# Tuning a minibinder against a DUF2071 protein

The target is a DUF2071 domain-containing protein from Candidatus Poseidoniales, possibly one domain of it: MSRFKIEQWSEICPFFISFFSTIKGEVVQDENQISFSSHPDSVDTSIQLFRDGTFGATMPLHGIESKVAEVHFQTELHCITFTGEKIQYTYRIPPQLIPHGGI

The starting design is a 79-residue minibinder: GMTAEELLEKVEGLVKKYKELVKIAKGEVLEVAKQMLSGYKRYRNKIVKALKTGDEKKLKKYIRWYEDNKDNTVDFNLN

Backbone model:
């Protein structure tokens, strides 16, 4: 129960919150979006997912905005895979943000 | 560990990869490829600037960025 179609928005949001609950940063949820952002004095990263499947991610090496149909949370690996028709993006939490596991 | 010159070589490889993809891609793949290219160019430019100014603190940071984030990847279905 860690792989969701975007239409399962009511299941995605609680899981997103739980996934990031131990990660250094802030989760913000509004009616049509949910997002995570690192604190200003740490490694700069964010991920934002909209109810319509639009997503964006900011990482130190790159940034990406696209549209996806499926979200796969891999809590043990600290990563989320976003899958659209032609693209698949893997968001991996920078180790510095993971308590006790940021080796 | 990795040297700043090795880092620059790896990032130049990424820039080349996405420059080539932009030449042949269409639609969603092209839009994403352009974004990835822009990001890697910006990162390459930061590395070049730090090398030019001898900023060892930034060079160590940029090496760590690469090591920690090289697996944040996009895969394309071109078929």
């Amino acid at each position: 129960m860690s792989r969701f179609k975007i239409e399962q928005w009511s299941e995605i949001c609680p899981f997103f919150i739980s996934f990031f609950s131990t990660i250094k940063g802030e989760v913000v949820q509004d009616e049509n979006q949910i997002s995570f952002s690192s604190h200003p004095d740490s490694v700069d990263t964010s991920i934002q997912l909209f109810r319509d499947g639009t997503f964006g991610a900011t990482m130190p090496l790159h940034g990406i905005e696209s549209k996806v149909a499926e979200v796969h949370f891999q809590t043990e690996l600290h990563c989320i895979t976003f899958t659209g028709e032609k693209i698949q993006y893997t968001y991996r939490i920078p180790p510095q943000l993971i308590p006790h596991g940021g080796i | 560990g990795m040297t700043a010159e090795e880092l620059l070589e790896k990032v130049e490889g990424l820039v080349k990869k996405y420059k080539e993809l932009v030449k042949i891609a269409k639609g969603e793949v092209l839009e994403v490829a352009k974004q990835m290219l822009s990001g890697y160019k910006r990162y390459r430019n930061k590395i070049v600037k730090a090398l030019k100014t001898g900023d060892e603190k930034k060079l160590k940071k940029y090496i760590r960025w690469y090591e920690d984030n090289k697996d944040n990847t996009v895969d394309f279905n071109l078929n």

The target site includes the stretch from M59 to K67, a second running from G84 through a strand to R92, and nearby P94, P95, Q96 and V43. The binder faces it with helices 2 and 3 and a short strand.

All structures and binding effects here are computed, not measured. Each step substitutes binder residues and is compared with the working design, the best so far.

## 1. D68N

D68, in helix 3, rests against target P95. Does D68N improve binding?

Prediction: No, binding declines.

Asparagine still touches P95, but binder Y40 loses its packing against target H62. The missing negative charge may matter.

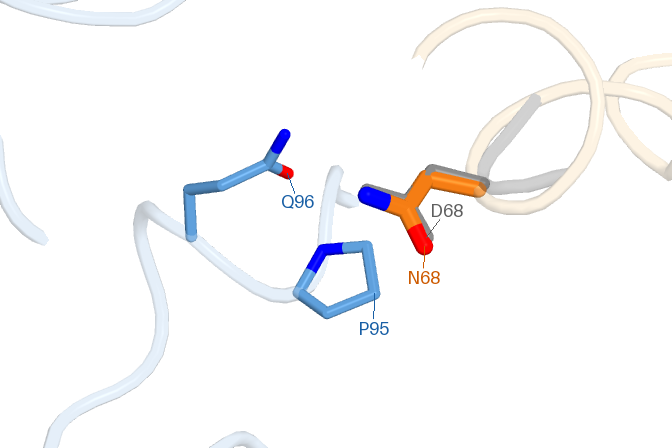
D68N near target P95 and Q96, with the old side chain gray, the new one orange and target residues blue. In every panel, a dashed line is a polar contact in that particular model; only those that persist from model to model count as bonds in the text.

## 2. Y40V

Y40, in helix 2, packs against target L61 and H62 and hydrogen-bonds to H62. True or false: Y40V weakens binding.

Prediction: True, it binds far less well.

Valine only grazes L61, probably too short to replace the ring. A new hydrogen bond from binder D68 to target Q96 does not compensate.

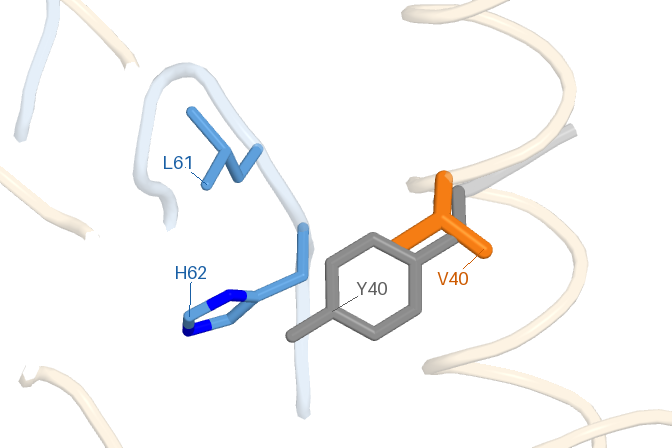
Y40V beside target L61 and H62.

## 3. E28D

E28, in helix 2, hydrogen-bonds to target S66 and touches I87. Does E28D raise, lower or preserve binding?

Prediction: It preserves it.

The shorter aspartate makes no lasting target contact, suggesting that those interactions contribute little.

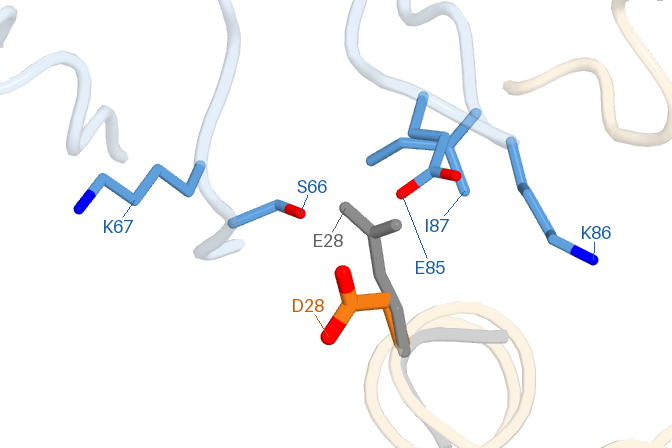
E28D near target S66, K86 and I87.

## 4. N77Q

N77, just past the strand, pairs backbones with target K86 and packs against it. Does N77Q help or harm binding?

Prediction: Neither, really.

The longer amide keeps both interactions, and binder V32 picks up target I87.

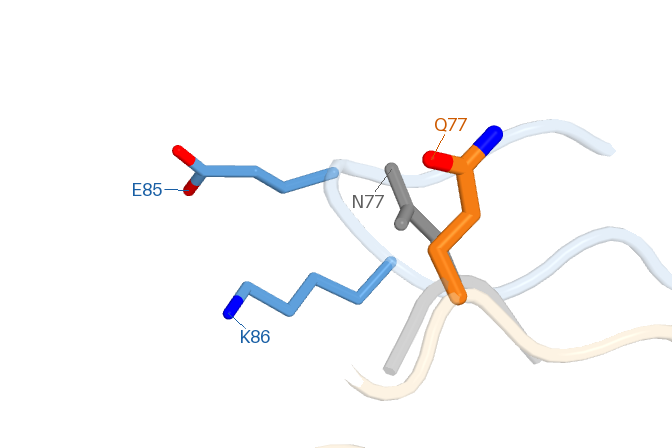
N77Q near target E85 and K86.

## 5. T73K

Strand residue T73 pairs backbones with target T90. What is the binding outcome of T73K?

Prediction: An improvement.

The pairing stays, while binder E28 loses its bond to target S66 and approaches the like-charged E85. These contacts do not explain the gain. T73K joins the working design.

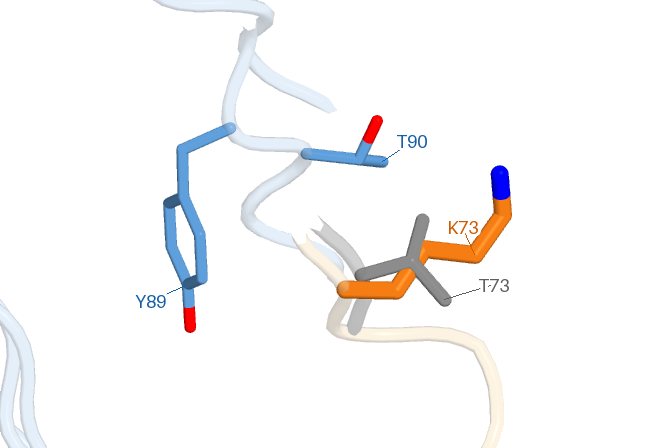
T73K beside target Y89 and T90.

## 6. D75I

Strand residue D75 pairs backbones with target Q88. How does D75I affect recognition of the target?

Prediction: Recognition suffers.

The pairing survives and binder E28 regains its bond to target S66. Isoleucine usually suits strands, so the cause is unclear.

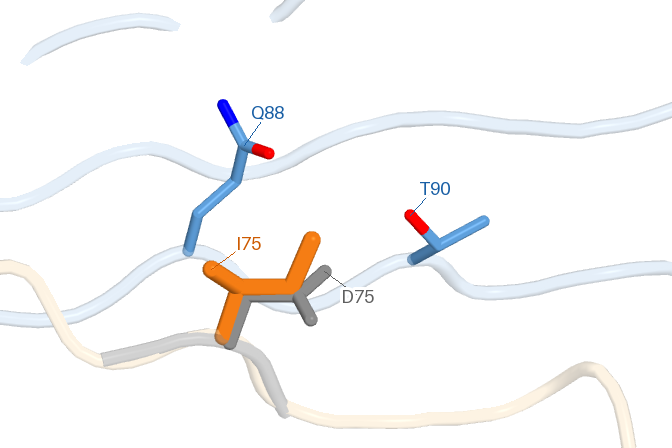
D75I near target Q88 and T90.

## 7. V32F, Q35A, K73S and N77L

In helix 2, V32 touches target I64 and I87, while Q35 touches I64 and E65 and bonds to E65's backbone. K73 and N77 pair with target T90 and K86. Do V32F, Q35A, K73S and N77L together improve binding?

Prediction: No, binding declines sharply.

The complex cannot be modelled reliably. Phenylalanine may crowd the interface, and alanine cannot make glutamine's side-chain bond, but no single substitution can be blamed.

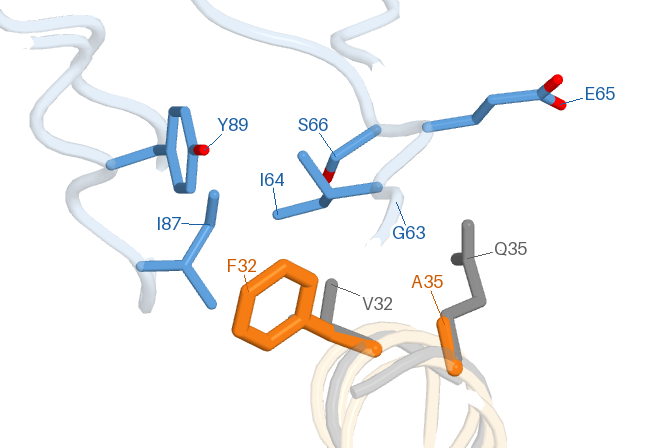
V32F and Q35A laid onto the earlier pose, near target I64, E65 and I87.

## 8. D68N with K73 present

D68 still rests against target P95. True or false: D68N weakens this working design's binding.

Prediction: True, it binds less well.

The P95 contact remains. Asparagine has nearly aspartate's shape, so the repeat hints at charge, though no charged partner is evident.

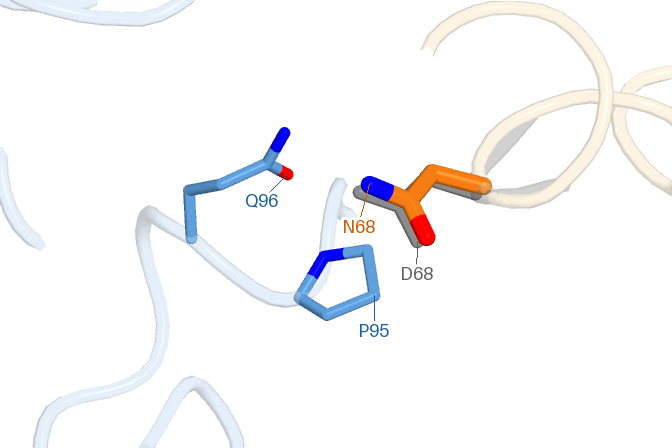
D68N near target P95 and Q96.

## 9. Y66K

Y66, in helix 3, just brushes target L61. Does Y66K raise, lower or preserve binding?

Prediction: It lowers it greatly.

Lysine also brushes L61, but the binder shifts. Its Y40 loses the bond to target H62, while its D68 gains one to Q96. The tyrosine may help hold the binder in shape.

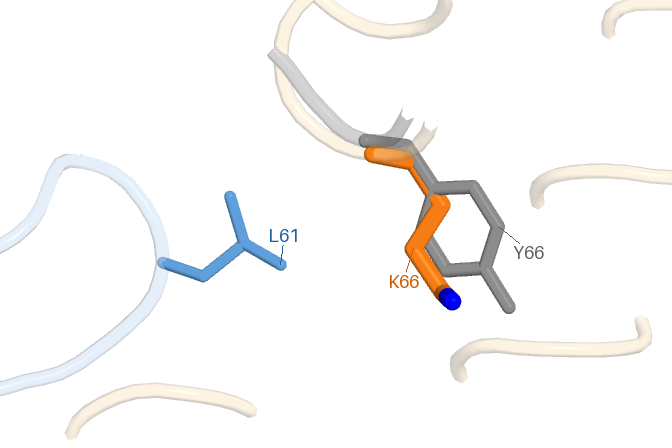
Y66K near target L61.

## 10. Y66E

The same tyrosine makes only that light contact with target L61. Does Y66E help or harm binding?

Prediction: It harms it badly.

Glutamate packs against target P60 and L61, but the pose moves: binder M2, L7 and K10 reach L61, and E28 leaves target K86 and I87. Both charges fare poorly, which points to losing the ring as the problem.

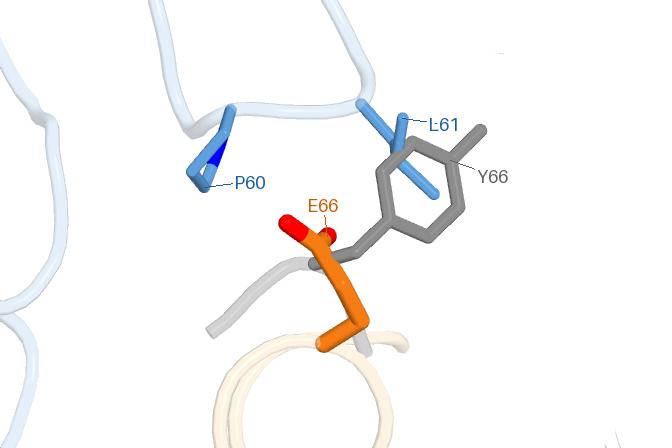
Y66E near target P60 and L61, with the old binder laid onto the new pose.

## 11. Y43F, W65D, N69D and V74L

Y43 in helix 2 touches target L61. In helix 3, W65 touches P60, and N69 touches both. Strand residue V74 meets target Y89. What is the binding outcome of Y43F, W65D, N69D and V74L together?

Prediction: An improvement.

F43 and D65 keep their partners, and L74 reaches target I64 as well as Y89. D69 hydrogen-bonds to the backbone of target L61 and H62 and to H62's side chain, while binder Y40 loses its bond to H62.

A carboxylate suits backbone NH groups, and leucine may fill more hydrophobic space, but neither effect is isolated. All four substitutions are carried forward.

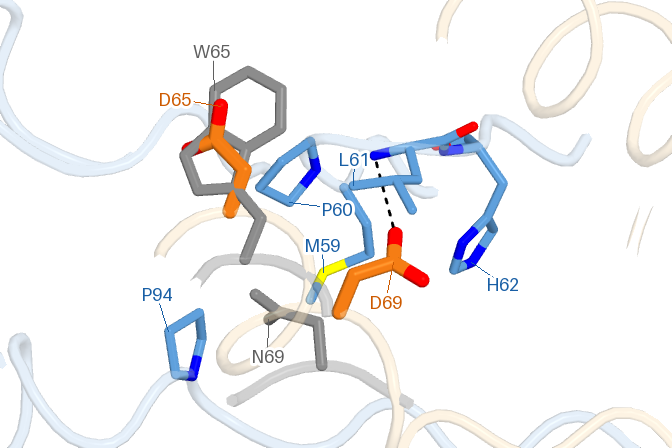
N69D and W65D near target P60, L61 and H62.

## 12. V32N, F43M, D65L and N77W

V32, F43, D65 and N77 touch target I64, L61, P60 and K86, respectively. How do V32N, F43M, D65L and N77W together affect recognition?

Prediction: Recognition suffers severely.

All keep their partners. N32 adds bonds to target S66 and the E65 backbone, and W77 spreads onto I87 and Q88, but binder N72 leaves target H62 and Y89. A polar group against I64 may be costly, though the cause is not isolated.

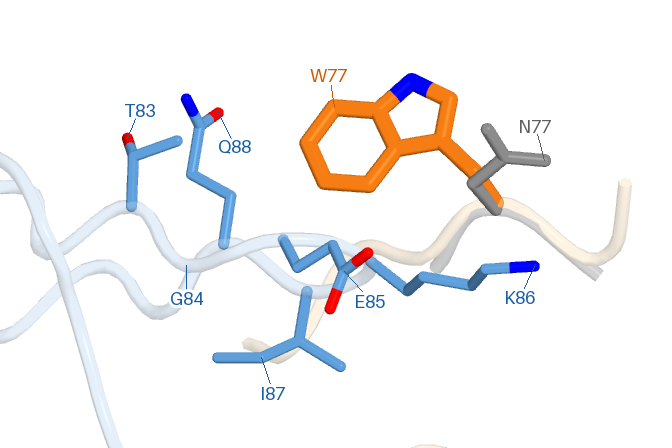
N77W near target K86, I87 and Q88.

## 13. L78F

L78, in the binder's tail, has no consistent target contact. Does L78F improve binding?

Prediction: No, binding is on a par.

Phenylalanine finds no steady partner either.

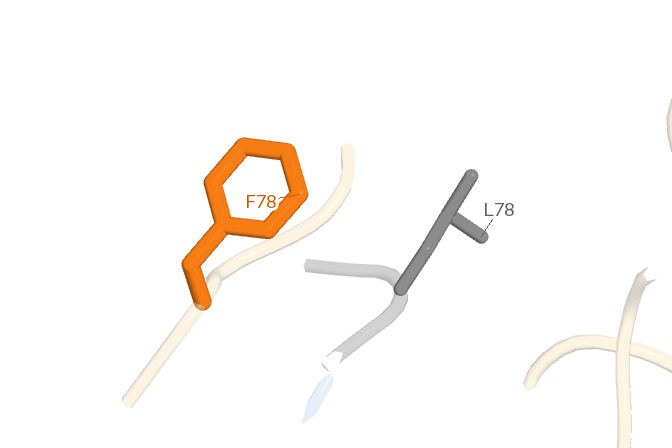
L78F, with the old binder laid onto the new pose and no target residue close enough to draw.

## 14. D75I in the current working design

D75 still pairs with target Q88, now with L74 as its binder neighbour. True or false: D75I weakens binding here.

Prediction: False; it binds about as well.

The pairing holds. The penalty from step 6 is absent, so the effect apparently depends on the surrounding sequence.

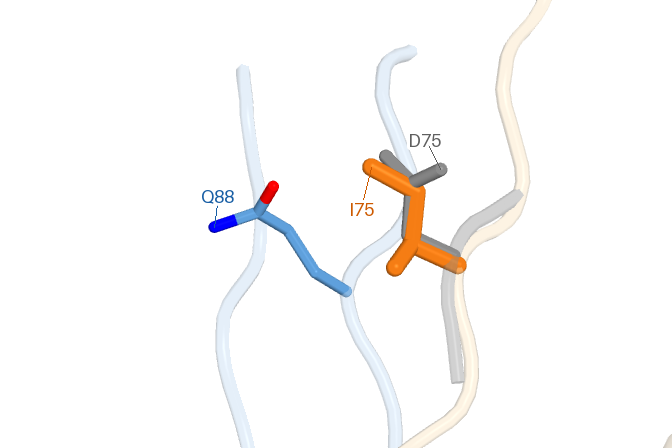
D75I beside target Q88.

## 15. V32K

V32 packs against target I64. Does V32K raise, lower or preserve binding?

Prediction: It lowers it greatly.

Lysine touches target I64, S66 and I87 and bonds to the E65 backbone, while binder N72 loses target Y89. A long, charged side chain probably fits poorly between two isoleucines, despite its extra contacts.

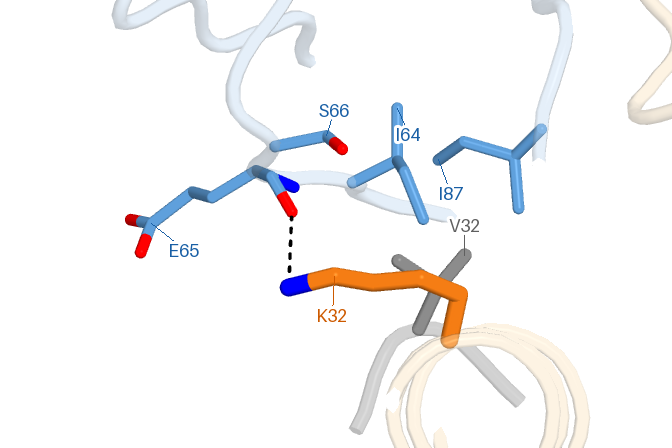
V32K among target I64, E65, S66 and I87.

## 16. D68Y

D68 now touches target V43 and P94 and hydrogen-bonds to Q96. Does D68Y help or harm binding?

Prediction: Neither, really.

Tyrosine covers target V43, P94, P95 and Q96, while binder D69 loses its bond to the H62 backbone. Charge is evidently not essential here; perhaps the ring supplies compensating packing that asparagine could not.

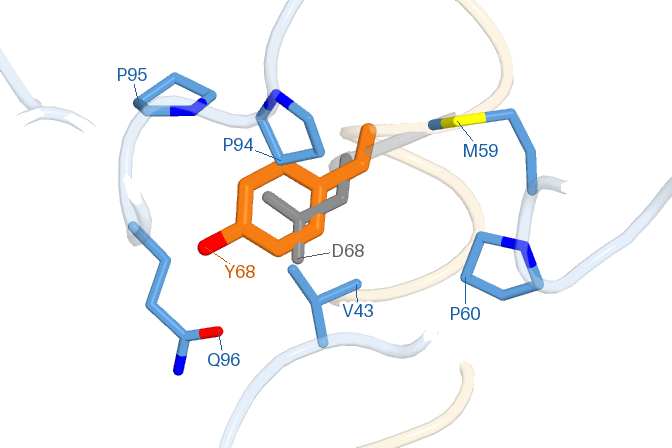
D68Y near target V43, P94, P95 and Q96.

## 17. D75F

D75 meets target Q88 through its backbone. What is the binding outcome of D75F?

Prediction: No meaningful shift.

The pairing persists and the ring finds no new partner. Binder D69 loses its bond to the target H62 backbone at little apparent cost.

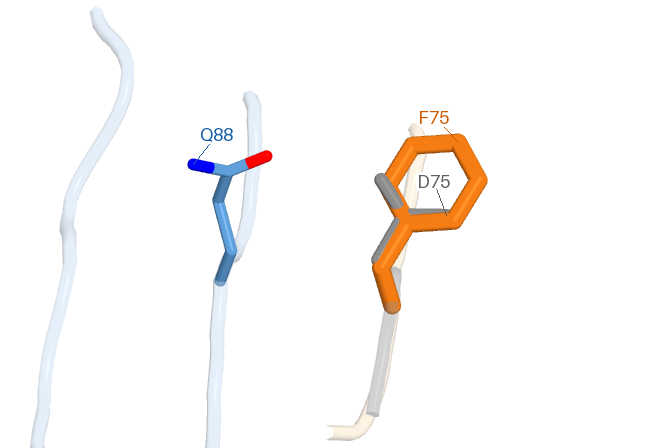
D75F beside target Q88.

## 18. N77D

N77 pairs with and packs against target K86. How does N77D affect recognition?

Prediction: Recognition improves.

Aspartate keeps both interactions, and binder E28 trades its bond to target S66 for one to the K86 backbone. Attraction to the lysine's positive charge could explain why aspartate helps where neutral glutamine did not, although no salt bridge appears. N77D is kept.

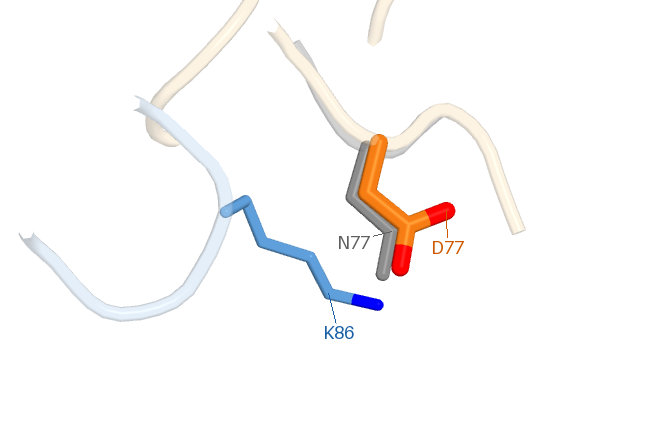
N77D beside target K86.

## What this target wants

The best design carries Y43F, W65D, N69D, T73K, V74L and N77D, and is predicted to bind far better than the start, with a confidently modelled interface: GMTAEELLEKVEGLVKKYKELVKIAKGEVLEVAKQMLSGYKRFRNKIVKALKTGDEKKLKKYIRDYEDDKDNKLDFDLN

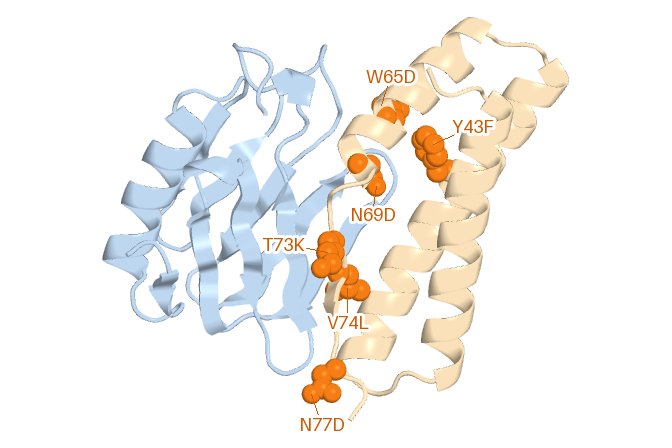
The final complex, with the target pale blue, the binder pale orange and side chains that differ from the start as orange spheres.

The predictions favor a binder that surrounds target L61 and H62, with tyrosines at binder positions 40 and 66. F43, D65, the hydrogen-bonding D69 and hydrophobic L74 are supported only as a group. Compact, nonpolar V32 suits target I64: every variant replacing it fares far worse, though only lysine is tested alone.

They also favor backbone pairing from binder positions 73, 75 and 77 to target T90, Q88 and K86, with lysine at 73 and aspartate at 77. Positions 28 and 78 tolerate the conservative changes tried, and 75 accepts hydrophobic side chains only in the later design.

The changes to avoid, by these predictions, are shrinking Y40, placing a charge at 32 or 66, and putting asparagine at 68. Extra contacts alone do not guarantee better predicted binding.